The target was a YcfA family protein from Bacteroidales.

Target sequence: MYNRSNITTFAVLKLNKRSMKVVKVSKIIHDLEKAGWRMDRMRGSHREYVHPTKKGTVTVNGKKSDDVCGFLLKSIERQSGMKF

Starting nanobody, numbered sequentially along its chain: EVQLLESGGGLVQPGGSLRLSCAASGRTDSIIAMGWFRQAPGKGREFVATILTFNDKAYYGDSVKGRFTISRDNSKNTAYLQMNSLRAEDTAVYYCAAMDLSGGNLRRPEEYAYWGQGTQVTVSS

In silico complex, binder last:
Amino acid sequence: MYNRSNITTFAVLKLNKRSMKVVKVSKIIHDLEKAGWRMDRMRGSHREYVHPTKKGTVTVNGKKSDDVCGFLLKSIERQSGMKF
Amino acid sequence: EVQLLESGGGLVQPGGSLRLSCAASGRTDSIIAMGWFRQAPGKGREFVATILTFNDKAYYGDSVKGRFTISRDNSKNTAYLQMNSLRAEDTAVYYCAAMDLSGGNLRRPEEYAYWGQGTQVTVSS
């Protein structure tokens, strides 16, 4: 039934699900600001943050009351170098 | 592909209760959340509730918190929405939705990859 491709995909999905967490956008914003990130631009629900000594931007999409996980949360963590 | 089959809608008096069901079939191993959105005539889609498949934690829209309860049957790939203390403003088409790993924002409909056809809930005297 399972081939190597299906087994690898299933194991990756299980690992990702087990490590997955959900974080409120307001907490993400709070933690970013506490770490020195400042909002540089806001376009609709997109907030872009910059830091005085760090390269790049962090994009936070969604209302402050929203809950984020999955690829979106991982992208914010990668951009900021932070864990939430 | 994932298919979602909703049931349980209908007509109910204010203060009454309904229970919606959403059965997922197909390649369900990638689903991380199952939930409901609702749309009243002339309005956008409103987040109602969602439940995470990996820890069963539930999230609710502000307008339904305390009145609606979402749950899941682990063995059947089925989510349930118990709707109590129904009000006229709860009248809408209720859509079951499922999020896969490509999604991320639990409260945004554009983050959900799979959708049911909807079931009508009407709360009227």
């Amino acid at each position: 039934m399972y081939n190597r491709s299906n087994i690898t995909t299933f194991a990756v999905l299980k690992l990702n699900k087990r490590s997955m967490k959900v974080v409120k956008v307001s907490k993400i914003i709070h933690d970013l600001e506490k770490a020195g990130w400042r909002m540089d631009r806001m376009r609709g629900s997109h907030r872009e943050y910059v830091h005085p000594t760090k390269k790049g931007t962090v994009t936070v999409n969604g209302k402050k009351s929203d809950d984020v996980c999955g690829f979106l949360l991982k992208s914010i963590e990668r951009q900021s170098g932070m864990k939430f | 592909e994932v298919q979602l089959l909703e049931s349980g809608g209908g007509l109910v008096q204010p203060g009454g209760s309904l229970r919606l069901s959403c059965a997922a079939s197909g390649r369900t191993d990638s689903i991380i959340a199952m939930g409901w959105f609702r749309q009243a005539p002339g309005k956008g889609r409103e987040f109602v509730a969602t439940i995470l498949t990996f820890n069963d934690k539930a999230y609710y829209g502000d307008s339904v918190k305390g009145r609606f309860t979402i749950s899941r049957d682990n063995s059947k790939n089925t989510a349930y929405l118990q709707m109590n203390s129904l009000r006229a403003e709860d009248t809408a088409v209720y859509y079951c939705a499922a999020m896969d790993l490509s999604g991320g924002n639990l409260r945004r409909p554009e983050e959900y990859a799979y959708w049911g056809q909807g079931t009508q809930v009407t709360v009227s005297s």

All structures and outcomes here were computed rather than measured, so every statement about binding is a prediction.

The first trial combined L106S and R107S in CDR3 and ranked far worse than the starting design, the initial incumbent. Leu106 had packed against the target's Val22, Asp67 and Cys69, with a main-chain hydrogen bond to Asp67. Arg107, despite lying near the target's positive Lys24, had formed a salt bridge with Asp67, rested on Asp66 and hydrogen-bonded to the Ser65 backbone. The variant had no reliable binding mode, plausibly because serines supply neither the nonpolar bulk nor the charge.

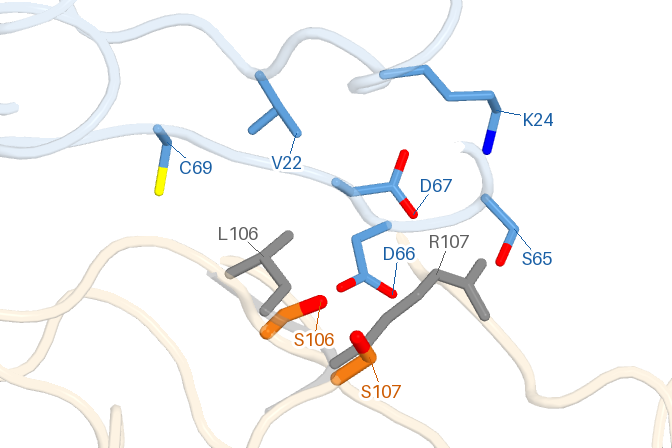
L106S and R107S overlaid on the earlier pose near target Val22, Asp66 and Asp67, with old side chains gray, new ones orange and target residues blue. The close-ups each come from a single predicted structure, whose polar contacts are dashed; the text counts only contacts that most of the models share.

I31D in CDR1 with G104A in CDR3 was predicted to be severely damaging. Both original residues had bonded through the main chain, Ile31 to the target's Lys17 and Gly104 to its Cys69. Such bonds can survive a replacement, but they depend on loop shape, which losing a glycine may alter. The complex could not be modelled with confidence, and either change could have been responsible.

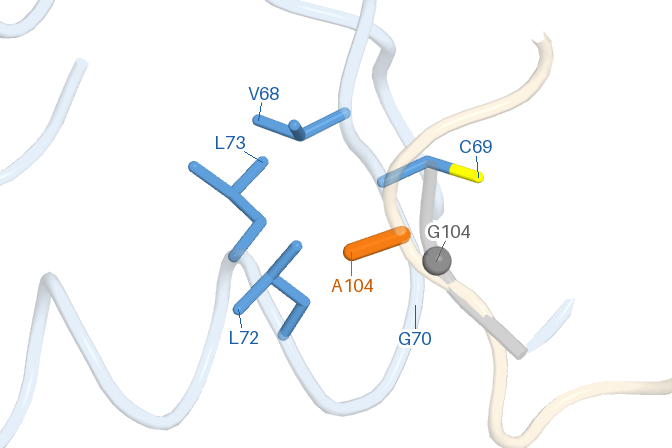
G104A superimposed on the earlier pose beside target Val68, Cys69 and Leu72.

The CDR3 pair R107L and R108K ranked worse and left the binding mode uncertain. Arg108 had only grazed the target around Ser45 and Asp66, and lysine preserved its charge. Leucine at 107 could not form the salt bridge to the target's Asp67, making it the likelier, though unproven, cause.

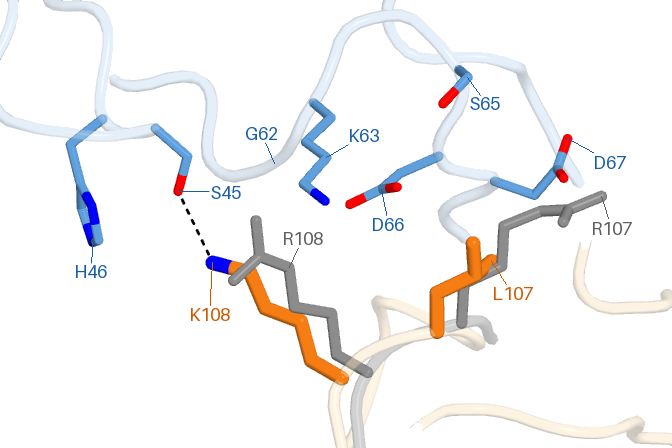
R107L and R108K with target Ser45, Ser65, Asp66 and Asp67.

Combining I32L with G104V gave a much worse ranking. Ile32 in CDR1 had lain against the target's Lys17 and Met20, and leucine offered similar chemistry in a different shape. Valine put a branched side chain where Gly104 met the target's Cys69 backbone, possibly straining that pairing, but no dependable structure emerged to show it.

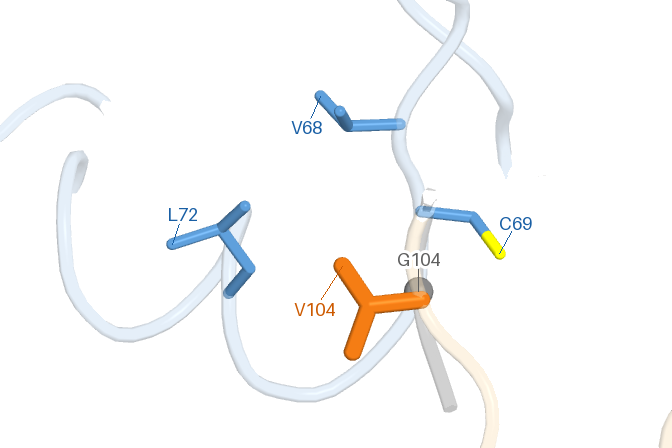
G104V next to target Val68, Cys69 and Leu72.

R108Y alone was predicted to be damaging. The binder lost its well-defined placement, although Arg108 had merely brushed the target's Ser45, Gly62, Lys63 and Asp66. Such marginal contacts did not explain the result.

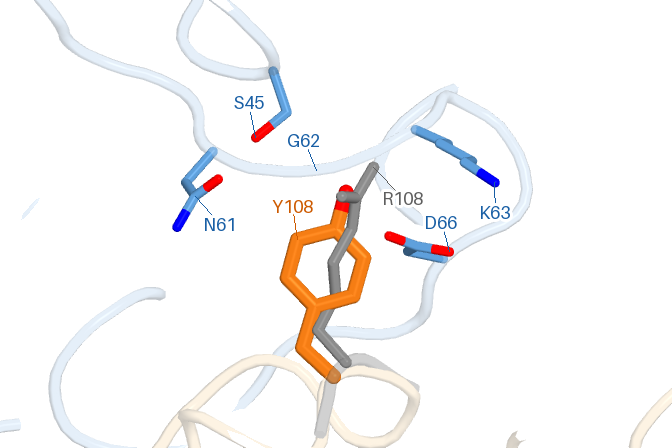
R108Y among target Ser45, Gly62, Lys63 and Asp66.

The next trial, F54W in CDR2 with N105H in CDR3, ranked below the incumbent. Phe54 had packed on the target's Lys17 and Met20, while Asn105 had hydrogen-bonded to its Asp66 and nestled against Asp66 and Val68. Both replacements were larger and may have fitted poorly, though the modelled complex was too uncertain to tell.

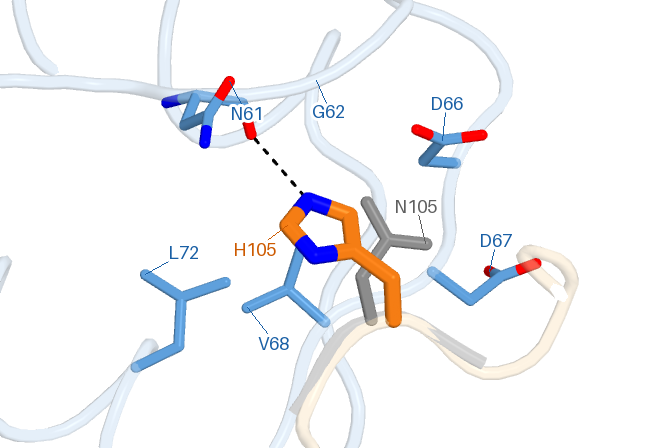
N105H with target Asp66, Val68 and Leu72.

L106K, tested by itself, ranked far worse, and no convincing complex was found. Lysine might seem a good partner for the target's Asp67, but Leu106 had also covered its Val22 and Cys69. The inference was that this site favored a compact nonpolar side chain over a flexible, charged one.

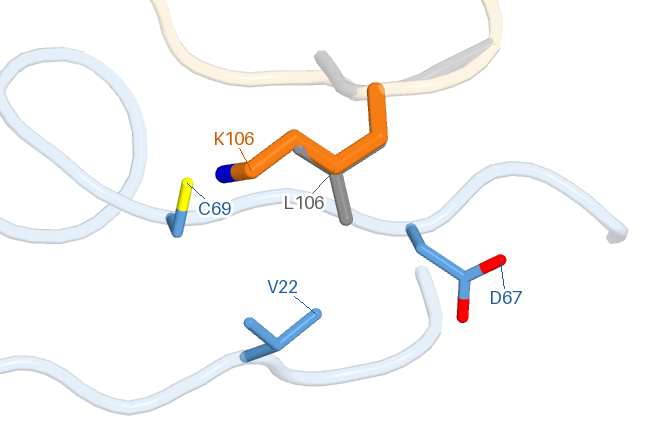
L106K placed on the earlier pose by target Val22, Asp67 and Cys69.

D29W together with Y59N was predicted to do severe damage. Asp29 in CDR1 had made a backbone hydrogen bond to the target's Lys17, and Tyr59 in CDR2 had packed on its Val22 and Asp67. The variant could not be placed reliably. Removing an acid near a target lysine and removing an aromatic packing surface were both plausible costs.

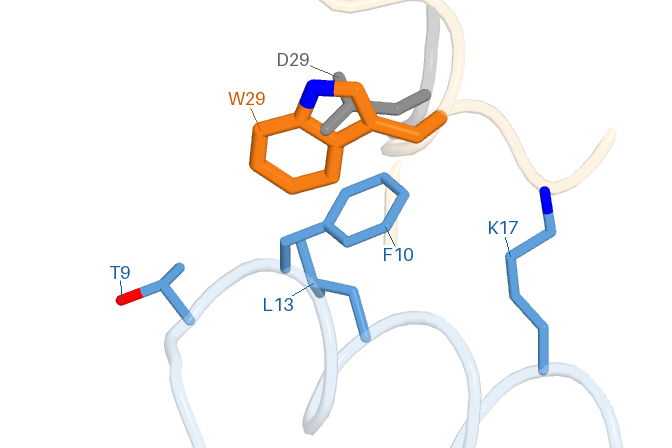
D29W near target Phe10, Leu13 and Lys17.

F54T and S102Q ranked far better and became part of the new incumbent. In CDR2, the smaller Thr54 kept contact with the target's Lys17 but gave up Met20, while the binder's Leu52 gained packing on the target's Val22. In CDR3, Ser102 had scarcely reached the target's Phe71, whereas Gln102 packed against it and formed a backbone-to-backbone hydrogen bond. The longer side chain and a resettling of the loops may both have helped, but neither replacement was tested alone.

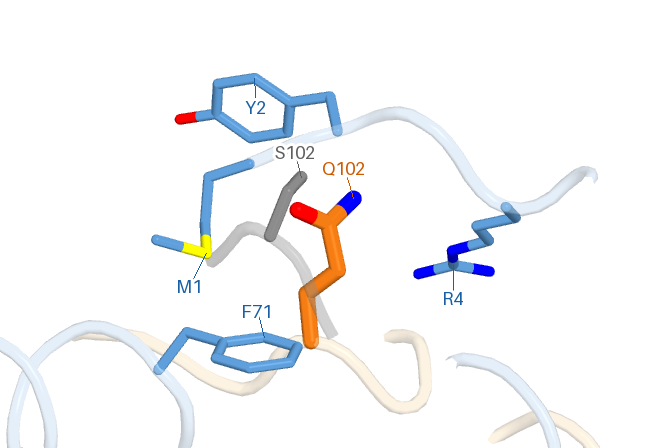
S102Q with target Tyr2, Arg4 and Phe71.

On that background, D100Q with L106Y ranked much worse and yielded no trustworthy binding mode. Asp100 in CDR3 had no persistent target contact, though it could have supported the loop. Tyrosine put a broad ring where Leu106 had fitted against the target's Val22 and Asp67, suggesting that shape might matter there as well as hydrophobicity.

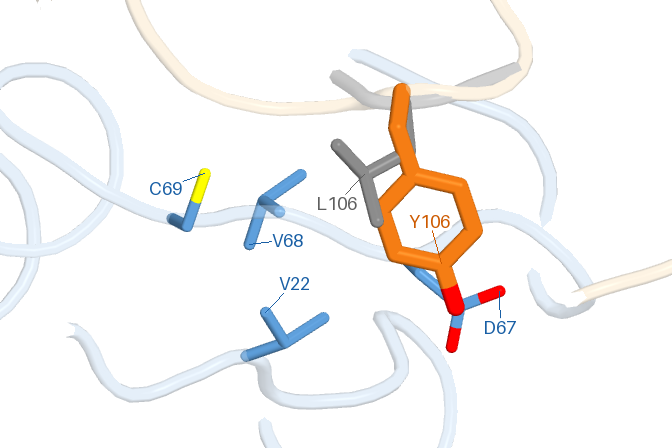
L106Y overlaid on the earlier pose beside target Val22, Asp67 and Cys69.

Y59V with G104M was predicted to be damaging. Val59 still touched the target's Asp67 but no longer reached Val22. Met104 retained the backbone bond to the target's Cys69 and added packing on Phe71 and Leu72, so glycine was not essential for that bond. However, the binder's Leu101 lost the target's Leu13, and Gln102 lost both its bond and its packing with Phe71. Methionine may have won its contacts by displacing its neighbors.

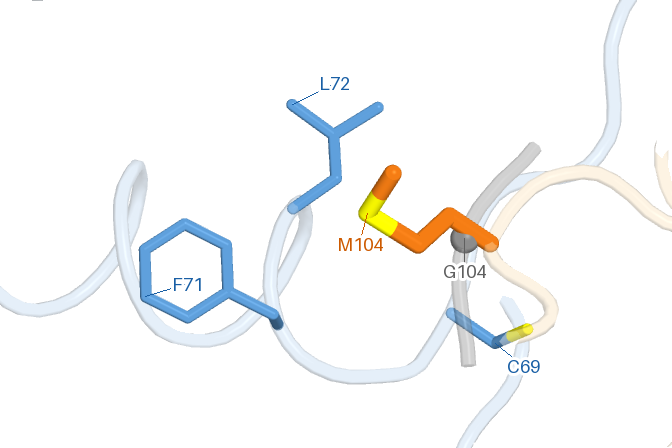
G104M with target Cys69, Phe71 and Leu72.

The single replacement N105F ranked far worse. Phe105 spread over the target's Val25, Asn61, Gly62 and Leu72 as well as Asp66 and Val68, and the binder's Leu106 and Arg107 gained backbone hydrogen bonds to Asp66. Yet the asparagine's own hydrogen bond to Asp66 disappeared, and Leu106 came away from the target's Val22. Broader packing apparently could not compensate for losing a polar partner to the aspartate and shifting the adjacent leucine.

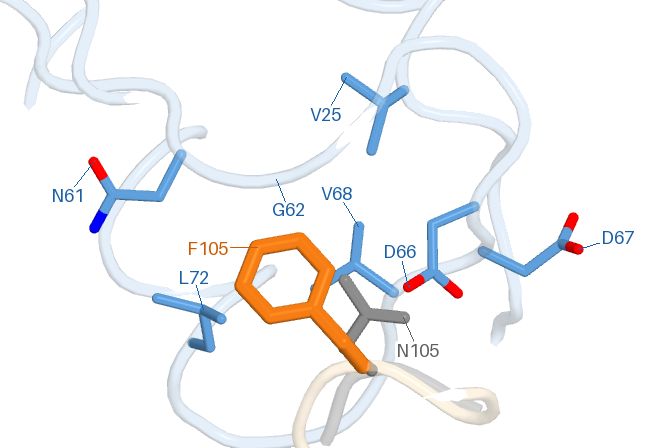
N105F among target Val25, Asn61, Gly62, Asp66, Val68 and Leu72.

L52E paired with D100S fell far below the incumbent, with no credible placement on the target. Glutamate brought a charge to the CDR2 position where Leu52 had packed on the target's nonpolar Val22, a likely penalty. Asp100 had lacked a stable target contact, so its share of the loss remained unclear.

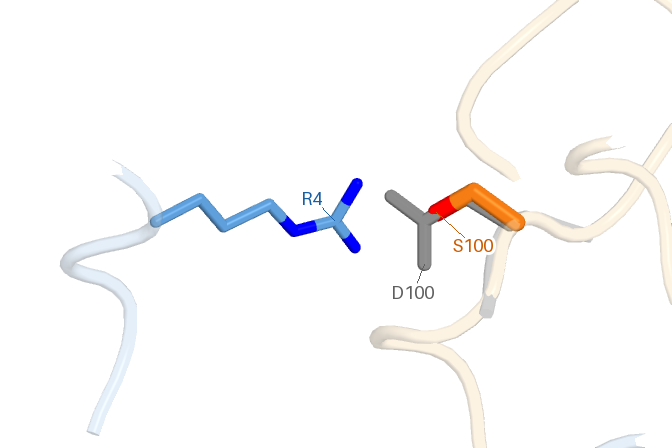
D100S superimposed on the earlier pose near target Arg4.

I31T with P109S was predicted to be advantageous, and both were carried forward. Thr31 in CDR1 kept the backbone hydrogen bond to the target's Lys17, and CDR3 position 109 made no lasting target contact as either proline or serine. The binder's Gln102 even lost its packing on the target's Phe71. The contacts did not account for the gain, which might have come from altered loop conformation.

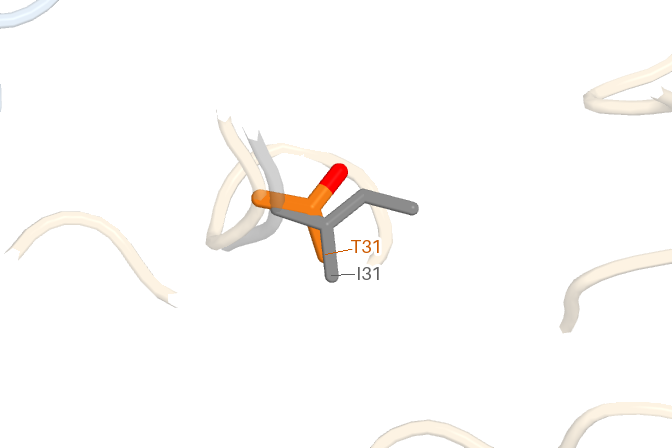
I31T, with no target residue close enough to be drawn.

T54H and L106H together ranked far worse. Thr54 had rested on the target's Lys17, and Leu106 on its Val22 and Asp67. Each gave way to a polar ring, and the binding mode became unresolved. The result matched the earlier losses involving position 106, although a contribution from His54 could not be excluded.

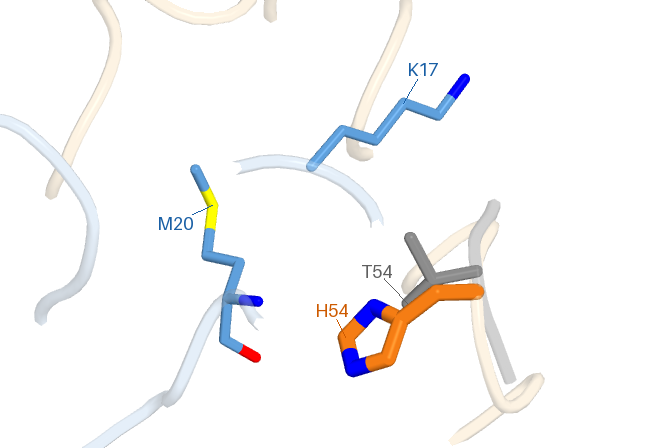
T54H placed on the earlier pose beside target Lys17 and Met20.

Y59W with L106R was predicted to be heavily damaging, and the complex was not reliably defined. Tyr59 and Leu106 had both packed on the target's Val22 and Asp67, so this trial disturbed one patch from two loops. Arginine probably shared lysine's mismatch with the valine, and tryptophan may have added crowding.

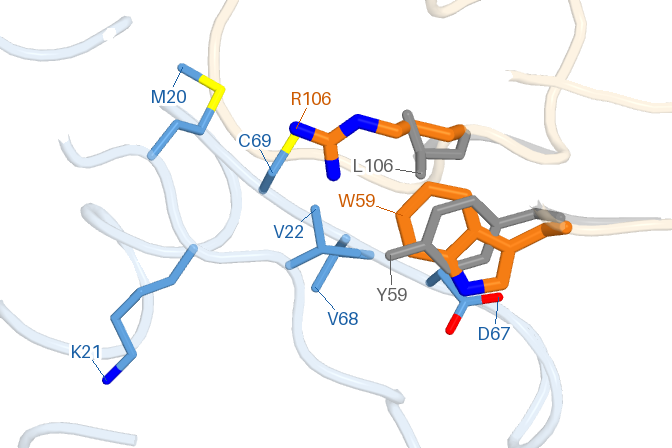
L106R and Y59W overlaid on the earlier pose around target Met20, Val22, Asp67 and Cys69.

E111Y ranked better and was kept in the incumbent. Glu111 in CDR3 had only skimmed the target's Leu72, whereas Tyr111 packed on both Phe71 and Leu72. An aromatic ring presumably suited this nonpolar helical surface better than a carboxylate did, and here the gain could be assigned to one replacement.

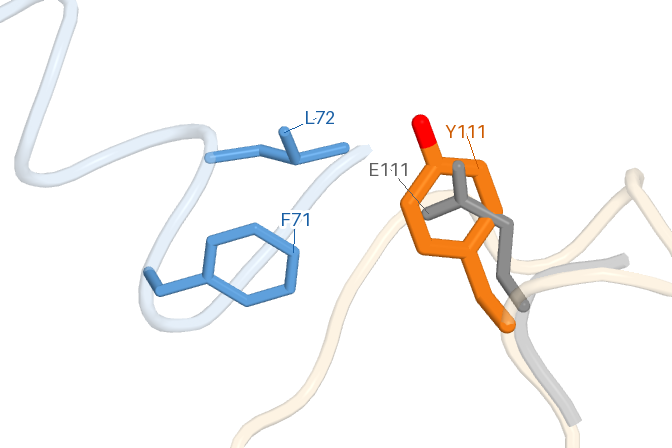
E111Y with target Phe71 and Leu72.

G104A with R107Y ranked far worse. Ala104 held the backbone bond to the target's Cys69 and touched Leu72. Tyr107 packed on the target's Asp66 and Asp67 and hydrogen-bonded to the latter, but the salt bridge and the bond to Ser65 were gone. Elsewhere, the binder's Asp29 lost a salt bridge it had acquired with the target's Lys14, Gln102 lost its backbone bond to Phe71, and Tyr111 lost Leu72. A neutral hydrogen bond may have been a poor substitute for the ion pair, and alanine may have nudged Tyr111 aside.

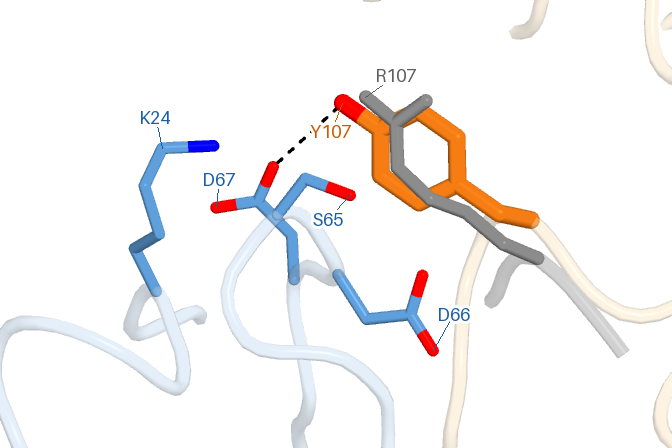
R107Y with target Lys24, Ser65, Asp66 and Asp67.

The best design overall carried I31T, F54T, S102Q, P109S and E111Y. It ranked far better than the start and had a confidently predicted interface.

Final sequence: EVQLLESGGGLVQPGGSLRLSCAASGRTDSTIAMGWFRQAPGKGREFVATILTTNDKAYYGDSVKGRFTISRDNSKNTAYLQMNSLRAEDTAVYYCAAMDLQGGNLRRSEYYAYWGQGTQVTVSS

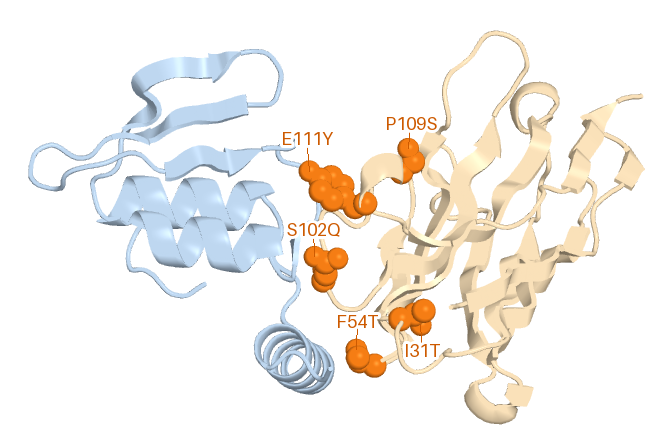
The whole final complex, with the target pale blue, the binder pale orange and side chains that differ from the start shown as orange spheres.

For this target, the predictions favored a CDR3 running along the strand from Asp67 to Cys69, held by backbone bonds from the binder's Gly104 and Leu106. They favored a small polar asparagine at 105 for the target's Asp66 and leucine at 106 against its Val22, with both positions tested by single replacements. Glycine at 104, a positive arginine at 107 for the target's Asp67, and Leu52 and Tyr59 around its Val22 also appeared worth keeping, though that evidence came from paired changes.

Around this core, the target's Phe71 and Leu72 favored an aromatic residue at binder position 111, with Gln102 bonding to the Phe71 backbone. The target's helix bearing Leu13, Lys14 and Lys17 was met by nonpolar Leu101 and Ile32, acidic Asp29, small Thr54 and the backbone of Thr31. The predictions argued against charge near the target's Val22, large rings at binder positions 105, 106 and 108, and added bulk that gained contacts at the expense of existing hydrogen bonds and packing.